The target was a bacterial DUF427 domain-containing protein.

Target sequence: MSDRPRKEPGPDHPITVTPTGQRVVVTVAGKVVADTNNALSLRESTYPAVQYVPLADVDRTLLERTGTRTYCPYKGEAGYYSIVVDDVTATDAIWEYAEPYDAVAQIKDHVAFYPDRVESIRIG

Starting minibinder sequence: GRTFRFNGVEFTEEERRAMMRILARRHGLGEYDEELYDDPEFMAAEAAYIRKYPEEFLEDLRRYRAQ

Here is the predicted structure of the unmutated complex.
Amino acid sequence: MSDRPRKEPGPDHPITVTPTGQRVVVTVAGKVVADTNNALSLRESTYPAVQYVPLADVDRTLLERTGTRTYCPYKGEAGYYSIVVDDVTATDAIWEYAEPYDAVAQIKDHVAFYPDRVESIRIG
Amino acid sequence: GRTFRFNGVEFTEEERRAMMRILARRHGLGEYDEELYDDPEFMAAEAAYIRKYPEEFLEDLRRYRAQ
């Protein structure tokens, strides 16, 4: 339900979303899970940039949607996918904001990857 | 409770909260905000800091566990 606090980005918690401008390739267990030239780089607060990949550029045959949900007061509710390659499962390795808040509306229909749950995220 | 693993080190939710407060104060993750506990960008940043300062993190965790 929507009684969770909502906050707007600002000087104390900035968020920017810009085109990455380089090829992004994500692998798990030797398989290419995503390969795109259309990634977005999200920078939040003092955190490292996160690559948001268009879901259309992900191999959906390797994804299993899970029941995991998390909440960010700036971005909205995230849902999750596991990546399954042969007998390897990267549990909840992918998050998605299906209905992102207006401040980050650009990441709709994109997914991001936990770098410690995939083999590689290569940029360039 | 869940357990967490960063850079091969496993810890509990309570341990994670303690480490998050230390990291925020020491390394500029911003003020600790419980509402960001499950924010995936914050978790990715936390992992990046542990990777950058692994021995400092292990010592902090060791001290926390010893109290």

All structures and binding outcomes here were predictions, with no experimental measurement behind them.

## Design 1: L36F

L36F reduced predicted binding relative to the starting design, which served as the reference. The binder's loop leucine had rested against target P73 and Y74. With phenylalanine, the binder could not be placed reliably, suggesting that a rigid ring fitted this spot less well.

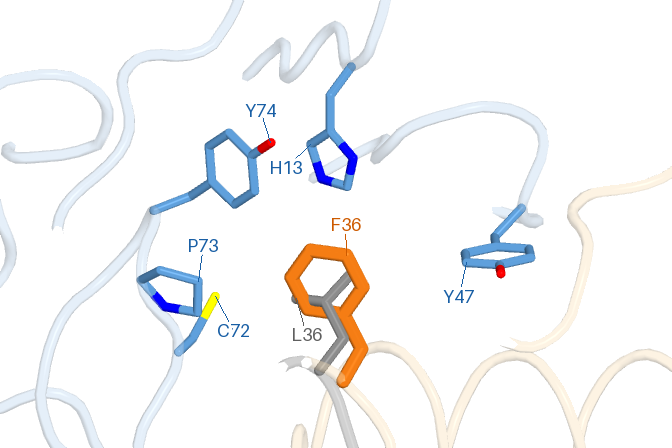
L36F, with the old side chain gray, the new one orange, and target residues including P73 and Y74 blue. The close-ups each come from a single predicted structure, whose polar contacts are dashed; some don't hold up in repeat predictions, and the text doesn't count them.

## Design 2: A48V

Predicted binding was essentially unchanged by A48V, and the mutation was set aside. In the binder's second helix, alanine had grazed target P48, whereas valine grazed target P115. Binder A44 and R51 gained contacts with target Y114 and D116, respectively, to no evident benefit.

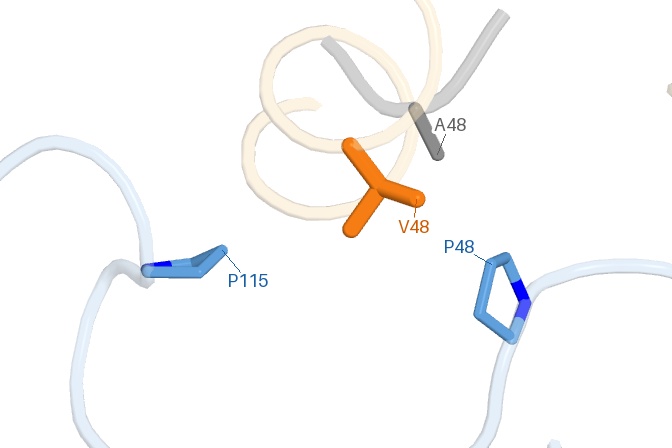
A48V beside target P48 and P115.

## Design 3: D33L

D33L performed about as well as the reference in silico and was not retained. The binder's loop aspartate had only brushed target K7, and leucine found no lasting partner, so this charge apparently contributed little.

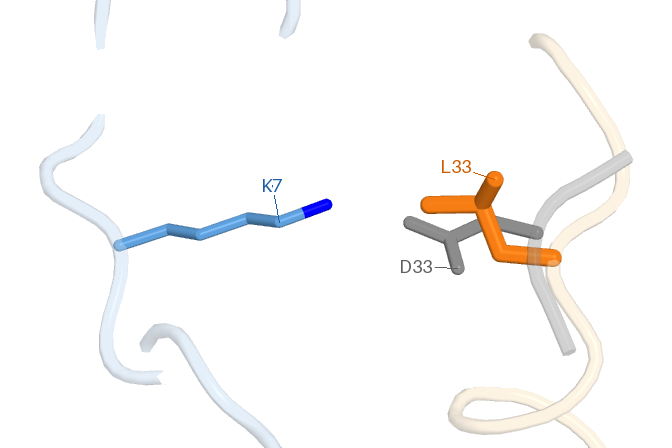
D33L with target K7.

## Design 4: P40M

P40M gave a poorer predicted binder. At the start of the binder's second helix, proline had lain against target W95 and Y114. Methionine kept W95 but exchanged Y114 for target Y80. Proline is compact, suits the first turn of a helix and stacks well on aromatic rings, advantages that new contacts elsewhere apparently could not replace.

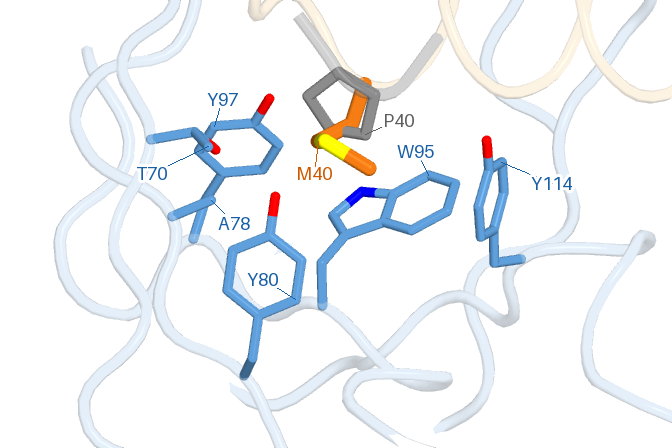
P40M among target Y80, W95 and Y114.

## Design 5: G28I+D38S+E41W

With G28I+D38S+E41W, predicted binding was greatly reduced. The backbone of binder G28 had hydrogen-bonded to target T46, and binder D38, also in the loop, had touched target T70. Binder E41, in the second helix, had formed a salt bridge with target K75 and a hydrogen bond with target Y52. The variant gave no dependable complex, and the loss could not be assigned to one mutation.

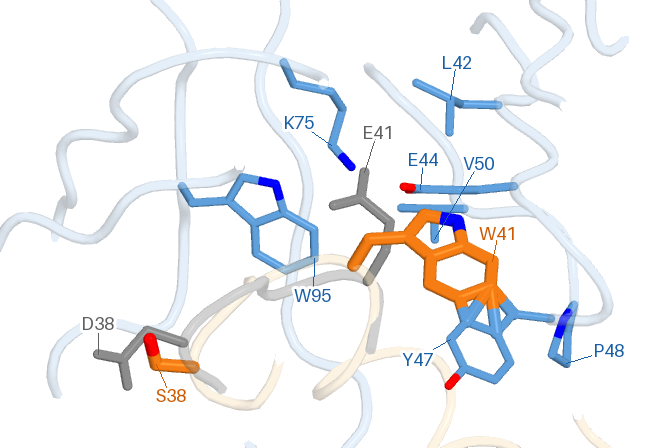
E41W and D38S, with target residues including E44, K75 and W95.

## Design 6: F6N+P40F+E41Y

F6N+P40F+E41Y underperformed badly in silico, and its binding mode was uncertain. Binder F6, in the first strand, had made only glancing contact with target D116. The other mutations removed the proline facing target W95 and the carboxylate paired with target K75, making them plausible causes, although an effect of F6N on the fold remained possible.

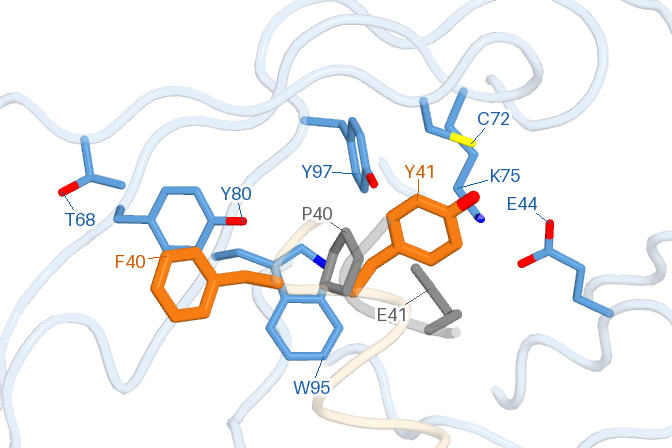
E41Y and P40F, with target residues including K75, Y80 and W95.

## Design 7: A45L

The A45L variant was a poorer predicted binder than the reference. This alanine in the binder's second helix had sat against target Y47, and leucine reached target P48 as well. The added contact did not explain the result, though a larger side chain may have been awkward where the helix approached the target closely.

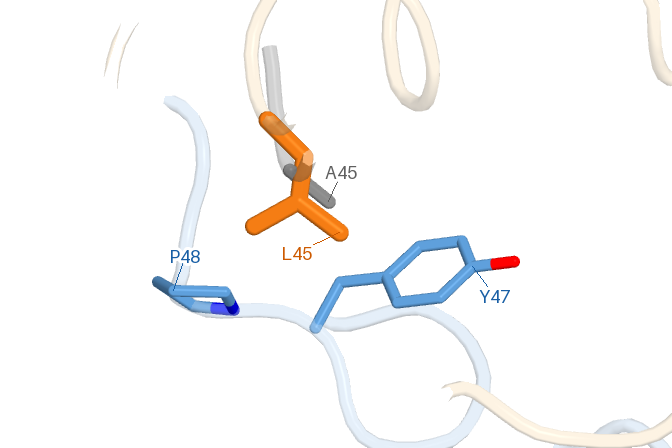
A45L beside target Y47 and P48.

## Design 8: E41V

E41V sharply reduced predicted binding and left no trustworthy pose. The binder's glutamate had extended among target L42, V50 and W95 while engaging target Y52 and K75 through its carboxylate. Short, nonpolar valine could supply neither the hydrogen bond nor the salt bridge. This single mutation suggested that the site needed reach and polarity despite its hydrophobic walls.

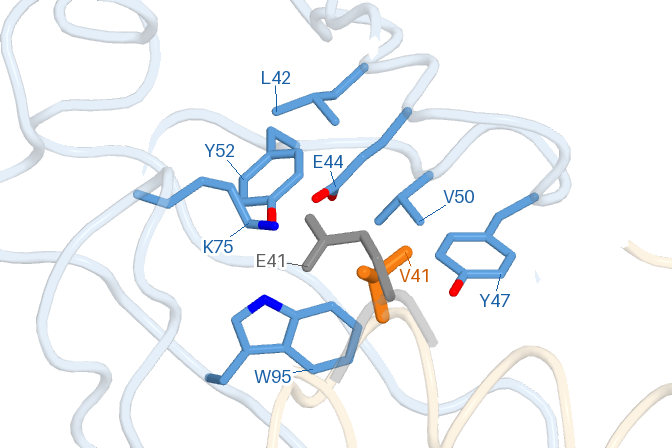
E41V with target L42, V50, Y52, K75 and W95.

## Design 9: P40F

On its own, P40F produced a far poorer predicted binder. Proline had fitted against target W95 and Y114, but with phenylalanine no convincing complex emerged. Together with P40M, this implied that the aromatic patch selected for shape, and that extra hydrophobic bulk was no substitute.

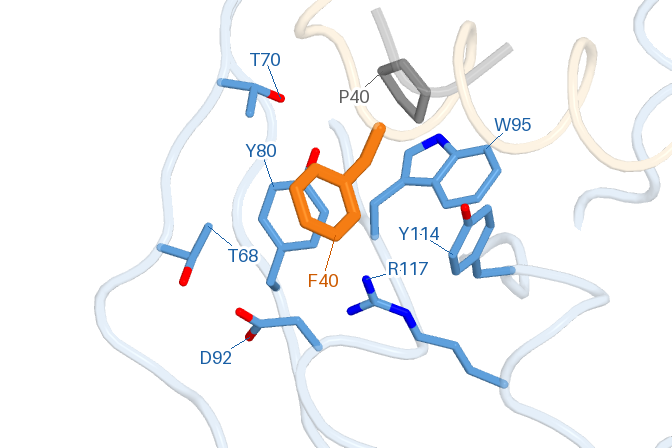
P40F with target Y80, W95 and Y114.

## Design 10: D38Y+D39Q+E41K

D38Y+D39Q+E41K fell far below the reference in silico. Binder D38 had contacted target T70, while binder D39 and E41 had both paired with target K75. The variant, which could not be positioned with confidence, lacked these acids and carried a lysine that might repel K75. The individual effects were not separated.

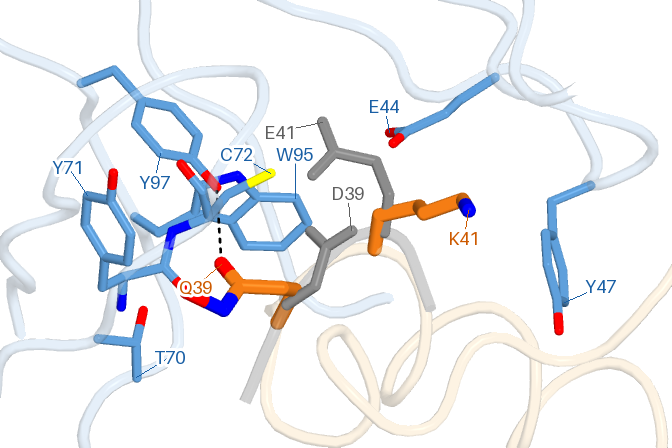
E41K and D39Q, with target residues including E44, C72 and W95.

## Design 11: D39S

D39S improved predicted binding and became the reference. The binder's loop aspartate had formed a salt bridge with target K75 but also lay near the negative charge of target E44. Serine gave up both interactions while staying against target C72. Binder E41 gained a hydrogen bond to target Y97 and lost its packing against target V50 and Y52. Relief of repulsion may have outweighed the lost salt bridge, and serine is also well suited to capping the start of a helix.

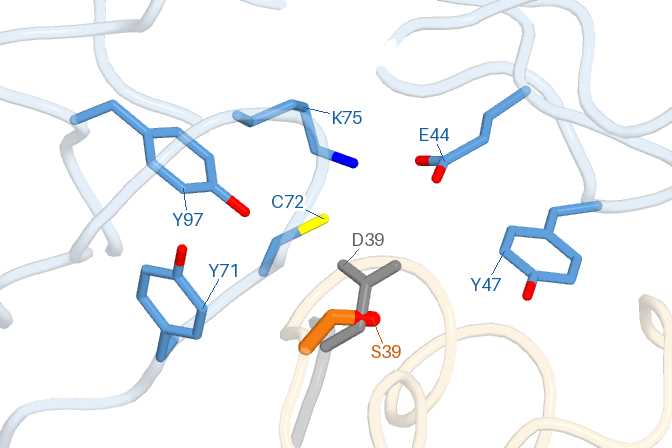
D39S with target E44, C72, K75 and Y97.

## Design 12: E34D+F42V+I50R

E34D+F42V+I50R outperformed the D39S reference in silico, and all three mutations were carried forward. Binder loop position 34 had no stable target contact before or after. In the second helix, V42 preserved phenylalanine's contact with target Y47, R50 brought a positive charge just within reach of target D116, and binder A44 gained contact with target W95. No single mutation could be given the credit.

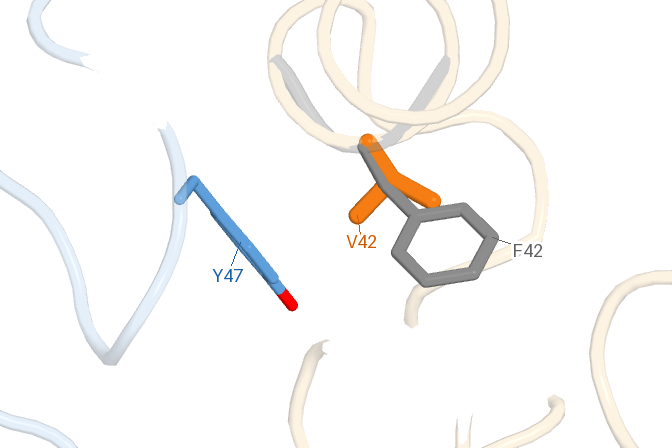
F42V beside target Y47.

## Design 13: A47L

Predicted binding was reduced by A47L. Both side chains, in the binder's second helix, touched target D116. With leucine, however, binder G28 and G30 lost their backbone hydrogen bonds to target T46, and binder A44 lost contact with target W95. The extra bulk may have shifted the binder enough to disturb distant interactions.

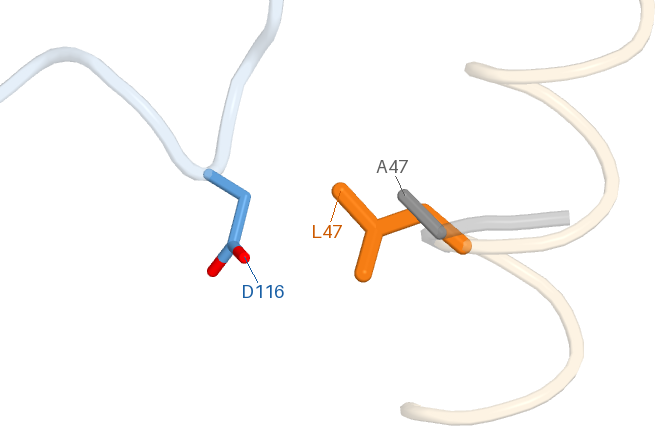
A47L beside target D116.

## Design 14: L29M+P40A+A44K

L29M+P40A+A44K was a much poorer predicted binder, with no reliable placement. Binder loop residue L29 had leaned on target Y47, while binder P40 and A44 had shared target W95 and Y114. Removing the proline ring or crowding this patch with a long, charged lysine could each have been costly, but neither was tested alone.

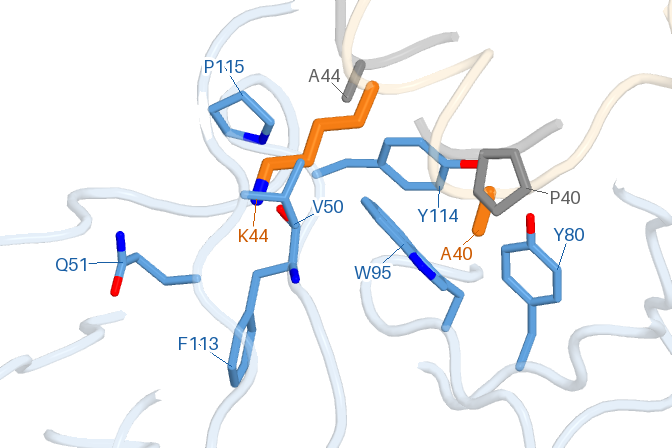
P40A and A44K laid onto the earlier design's pose, with target residues including W95 and Y114.

## Design 15: A24M

A24M yielded a better predicted binder and was kept in the reference. Alanine, in the binder's first helix, had made no consistent target contact, whereas methionine reached target Y47. Its flexible, sulfur-containing chain suits aromatic rings, which may have helped. The loop's contacts also changed: binder L29 replaced G28 and G30 in hydrogen-bonding to target T46, binder D38 gained a hydrogen bond to the backbone of target Y71, and binder D33 lost a salt bridge with target K7. The benefit may therefore have been partly indirect.

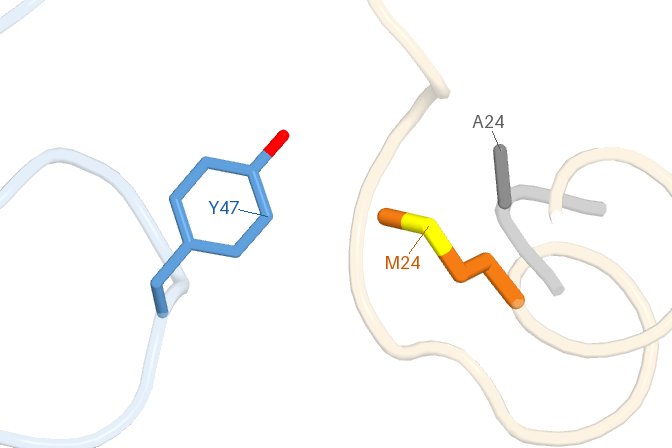
A24M beside target Y47, with the old binder laid onto the new pose.

## Design 16: A48V

Introduced into the current reference, A48V improved predicted binding and was retained. Alanine had no steady partner in this background, while valine settled against target P48, a small nonpolar surface suited to its methyl groups. The same mutation had been neutral in design 2, so the intervening changes had probably positioned the helix to make use of it.

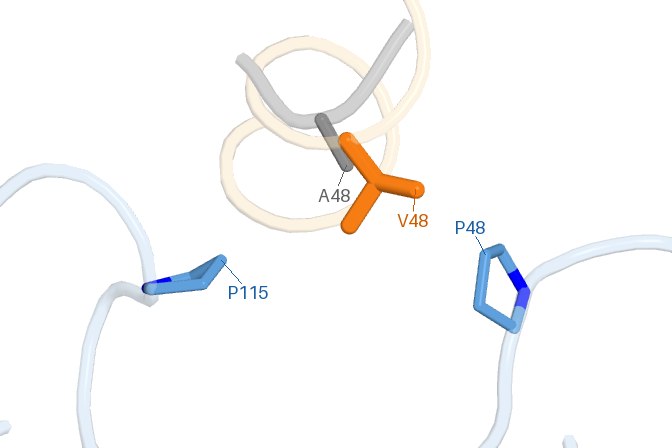
A48V with target P48 and P115.

## Design 17: D38Y+S39D+M43V

D38Y+S39D+M43V greatly reduced predicted binding. Binder D38 had lain against target T70 and hydrogen-bonded to the backbone of target Y71, but tyrosine merely skimmed T70. Binder D39 restored both the salt bridge with target K75 and the unfavorable approach to target E44. Although binder V43 met target Y114, binder P40 and E41 lost their packing and hydrogen bond, respectively, with target Y97. Reversing D39S probably contributed, but its share was unknown.

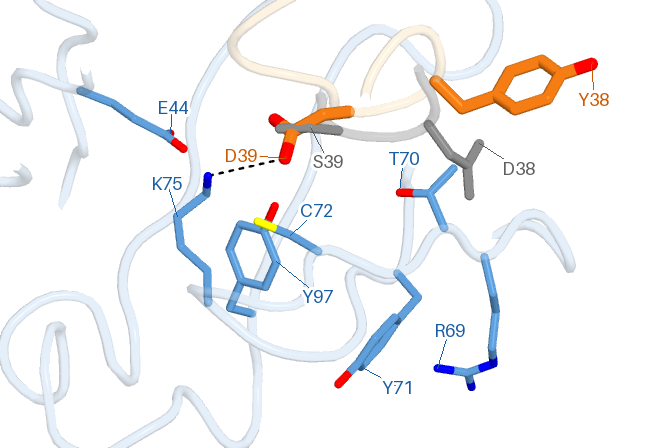
S39D and D38Y with target E44, T70, Y71 and K75.

## Design 18: Y49I

Y49I underperformed the reference in silico. Tyrosine, in the binder's second helix, had rested on target P48, whereas isoleucine made no lasting target contact. Binder V48 also lost P48, and binder L29 lost its hydrogen bond to target T46. The long aromatic side chain may have steadied this edge of the interface.

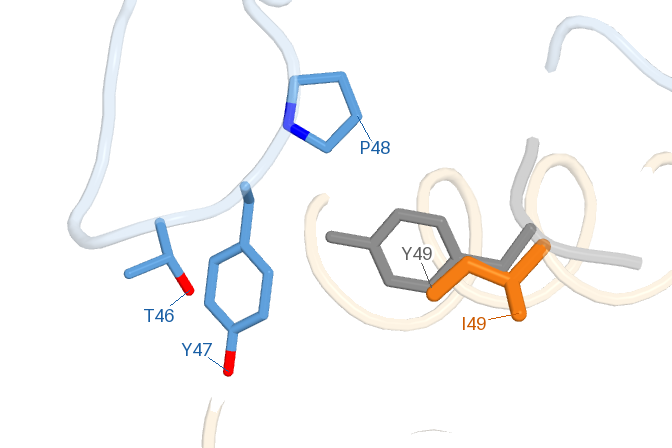
Y49I with target T46, Y47 and P48.

## Design 19: E41Y

E41Y alone made a far poorer predicted binder. Glutamate had paired with target K75 and hydrogen-bonded to target Y52 and Y97. Tyrosine instead lay among target L42, E44, Y47 and V50 and hydrogen-bonded to the target backbone. These new interactions apparently could not replace those of the carboxylate, in keeping with E41V.

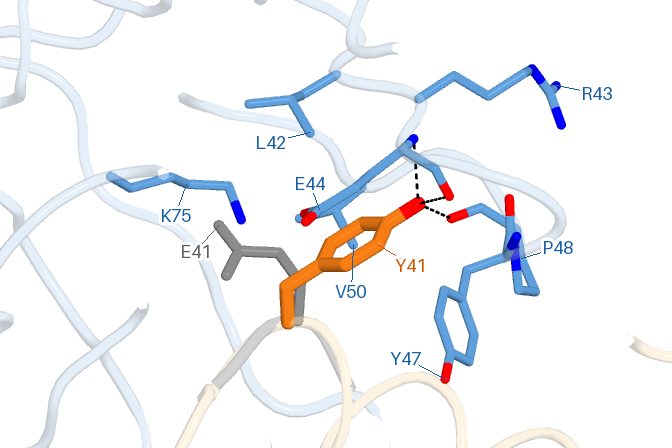
E41Y with target L42, E44, Y47, V50 and K75.

## The final design and the target's preferences

The best was design 16, which carried A24M+E34D+D39S+F42V+A48V+I50R. It was a far better predicted binder than the starting design, and its interface was modelled with confidence.

Final sequence: GRTFRFNGVEFTEEERRAMMRILMRRHGLGEYDDELYDSPEVMAAEAVYRRKYPEEFLEDLRRYRAQ

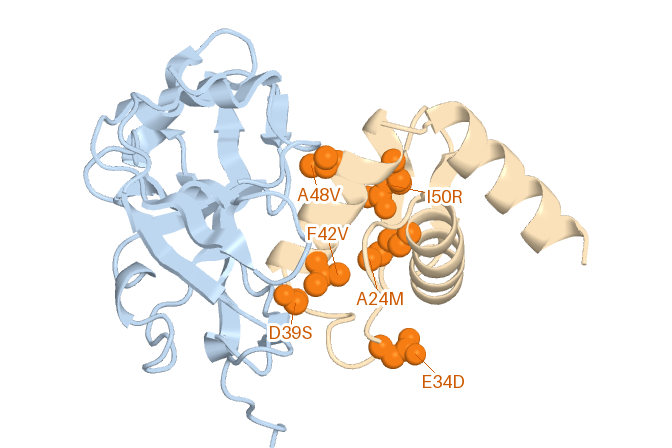
The final complex, with the target pale blue, the binder pale orange, and side chains that differ from the start as orange spheres.

The predictions favored an interface centered on the start of the binder's second helix. Position 40 called for proline against target W95, Y97 and Y114. Position 41 called for glutamate, which paired with target K75 and hydrogen-bonded to target Y52 and Y97. In the preceding loop, they favored neutral serine at 39, near target E44, and leucine at 36, against target P73 and Y74. Binder D38 engaged the backbone of target Y71, though it was never varied alone.

Further along the helix, the predictions preferred alanine to leucine at binder positions 45 and 47. Target P48 was best served by tyrosine at binder position 49 and, once the other mutations were present, valine at 48. Binder V42 against target Y47, A44 against target W95 and Y114, and R50 in a salt bridge with target D116 all fitted, but their separate contributions were unresolved. Methionine was favored at binder position 24, although its contact with target Y47 did not persist in the final model.

The changes to avoid, on these predictions, were added bulk at binder positions 36, 40, 45 and 47, a negative charge at 39, loss of the tyrosine at 49, and replacement of the glutamate at 41, even by a residue that made new contacts of its own.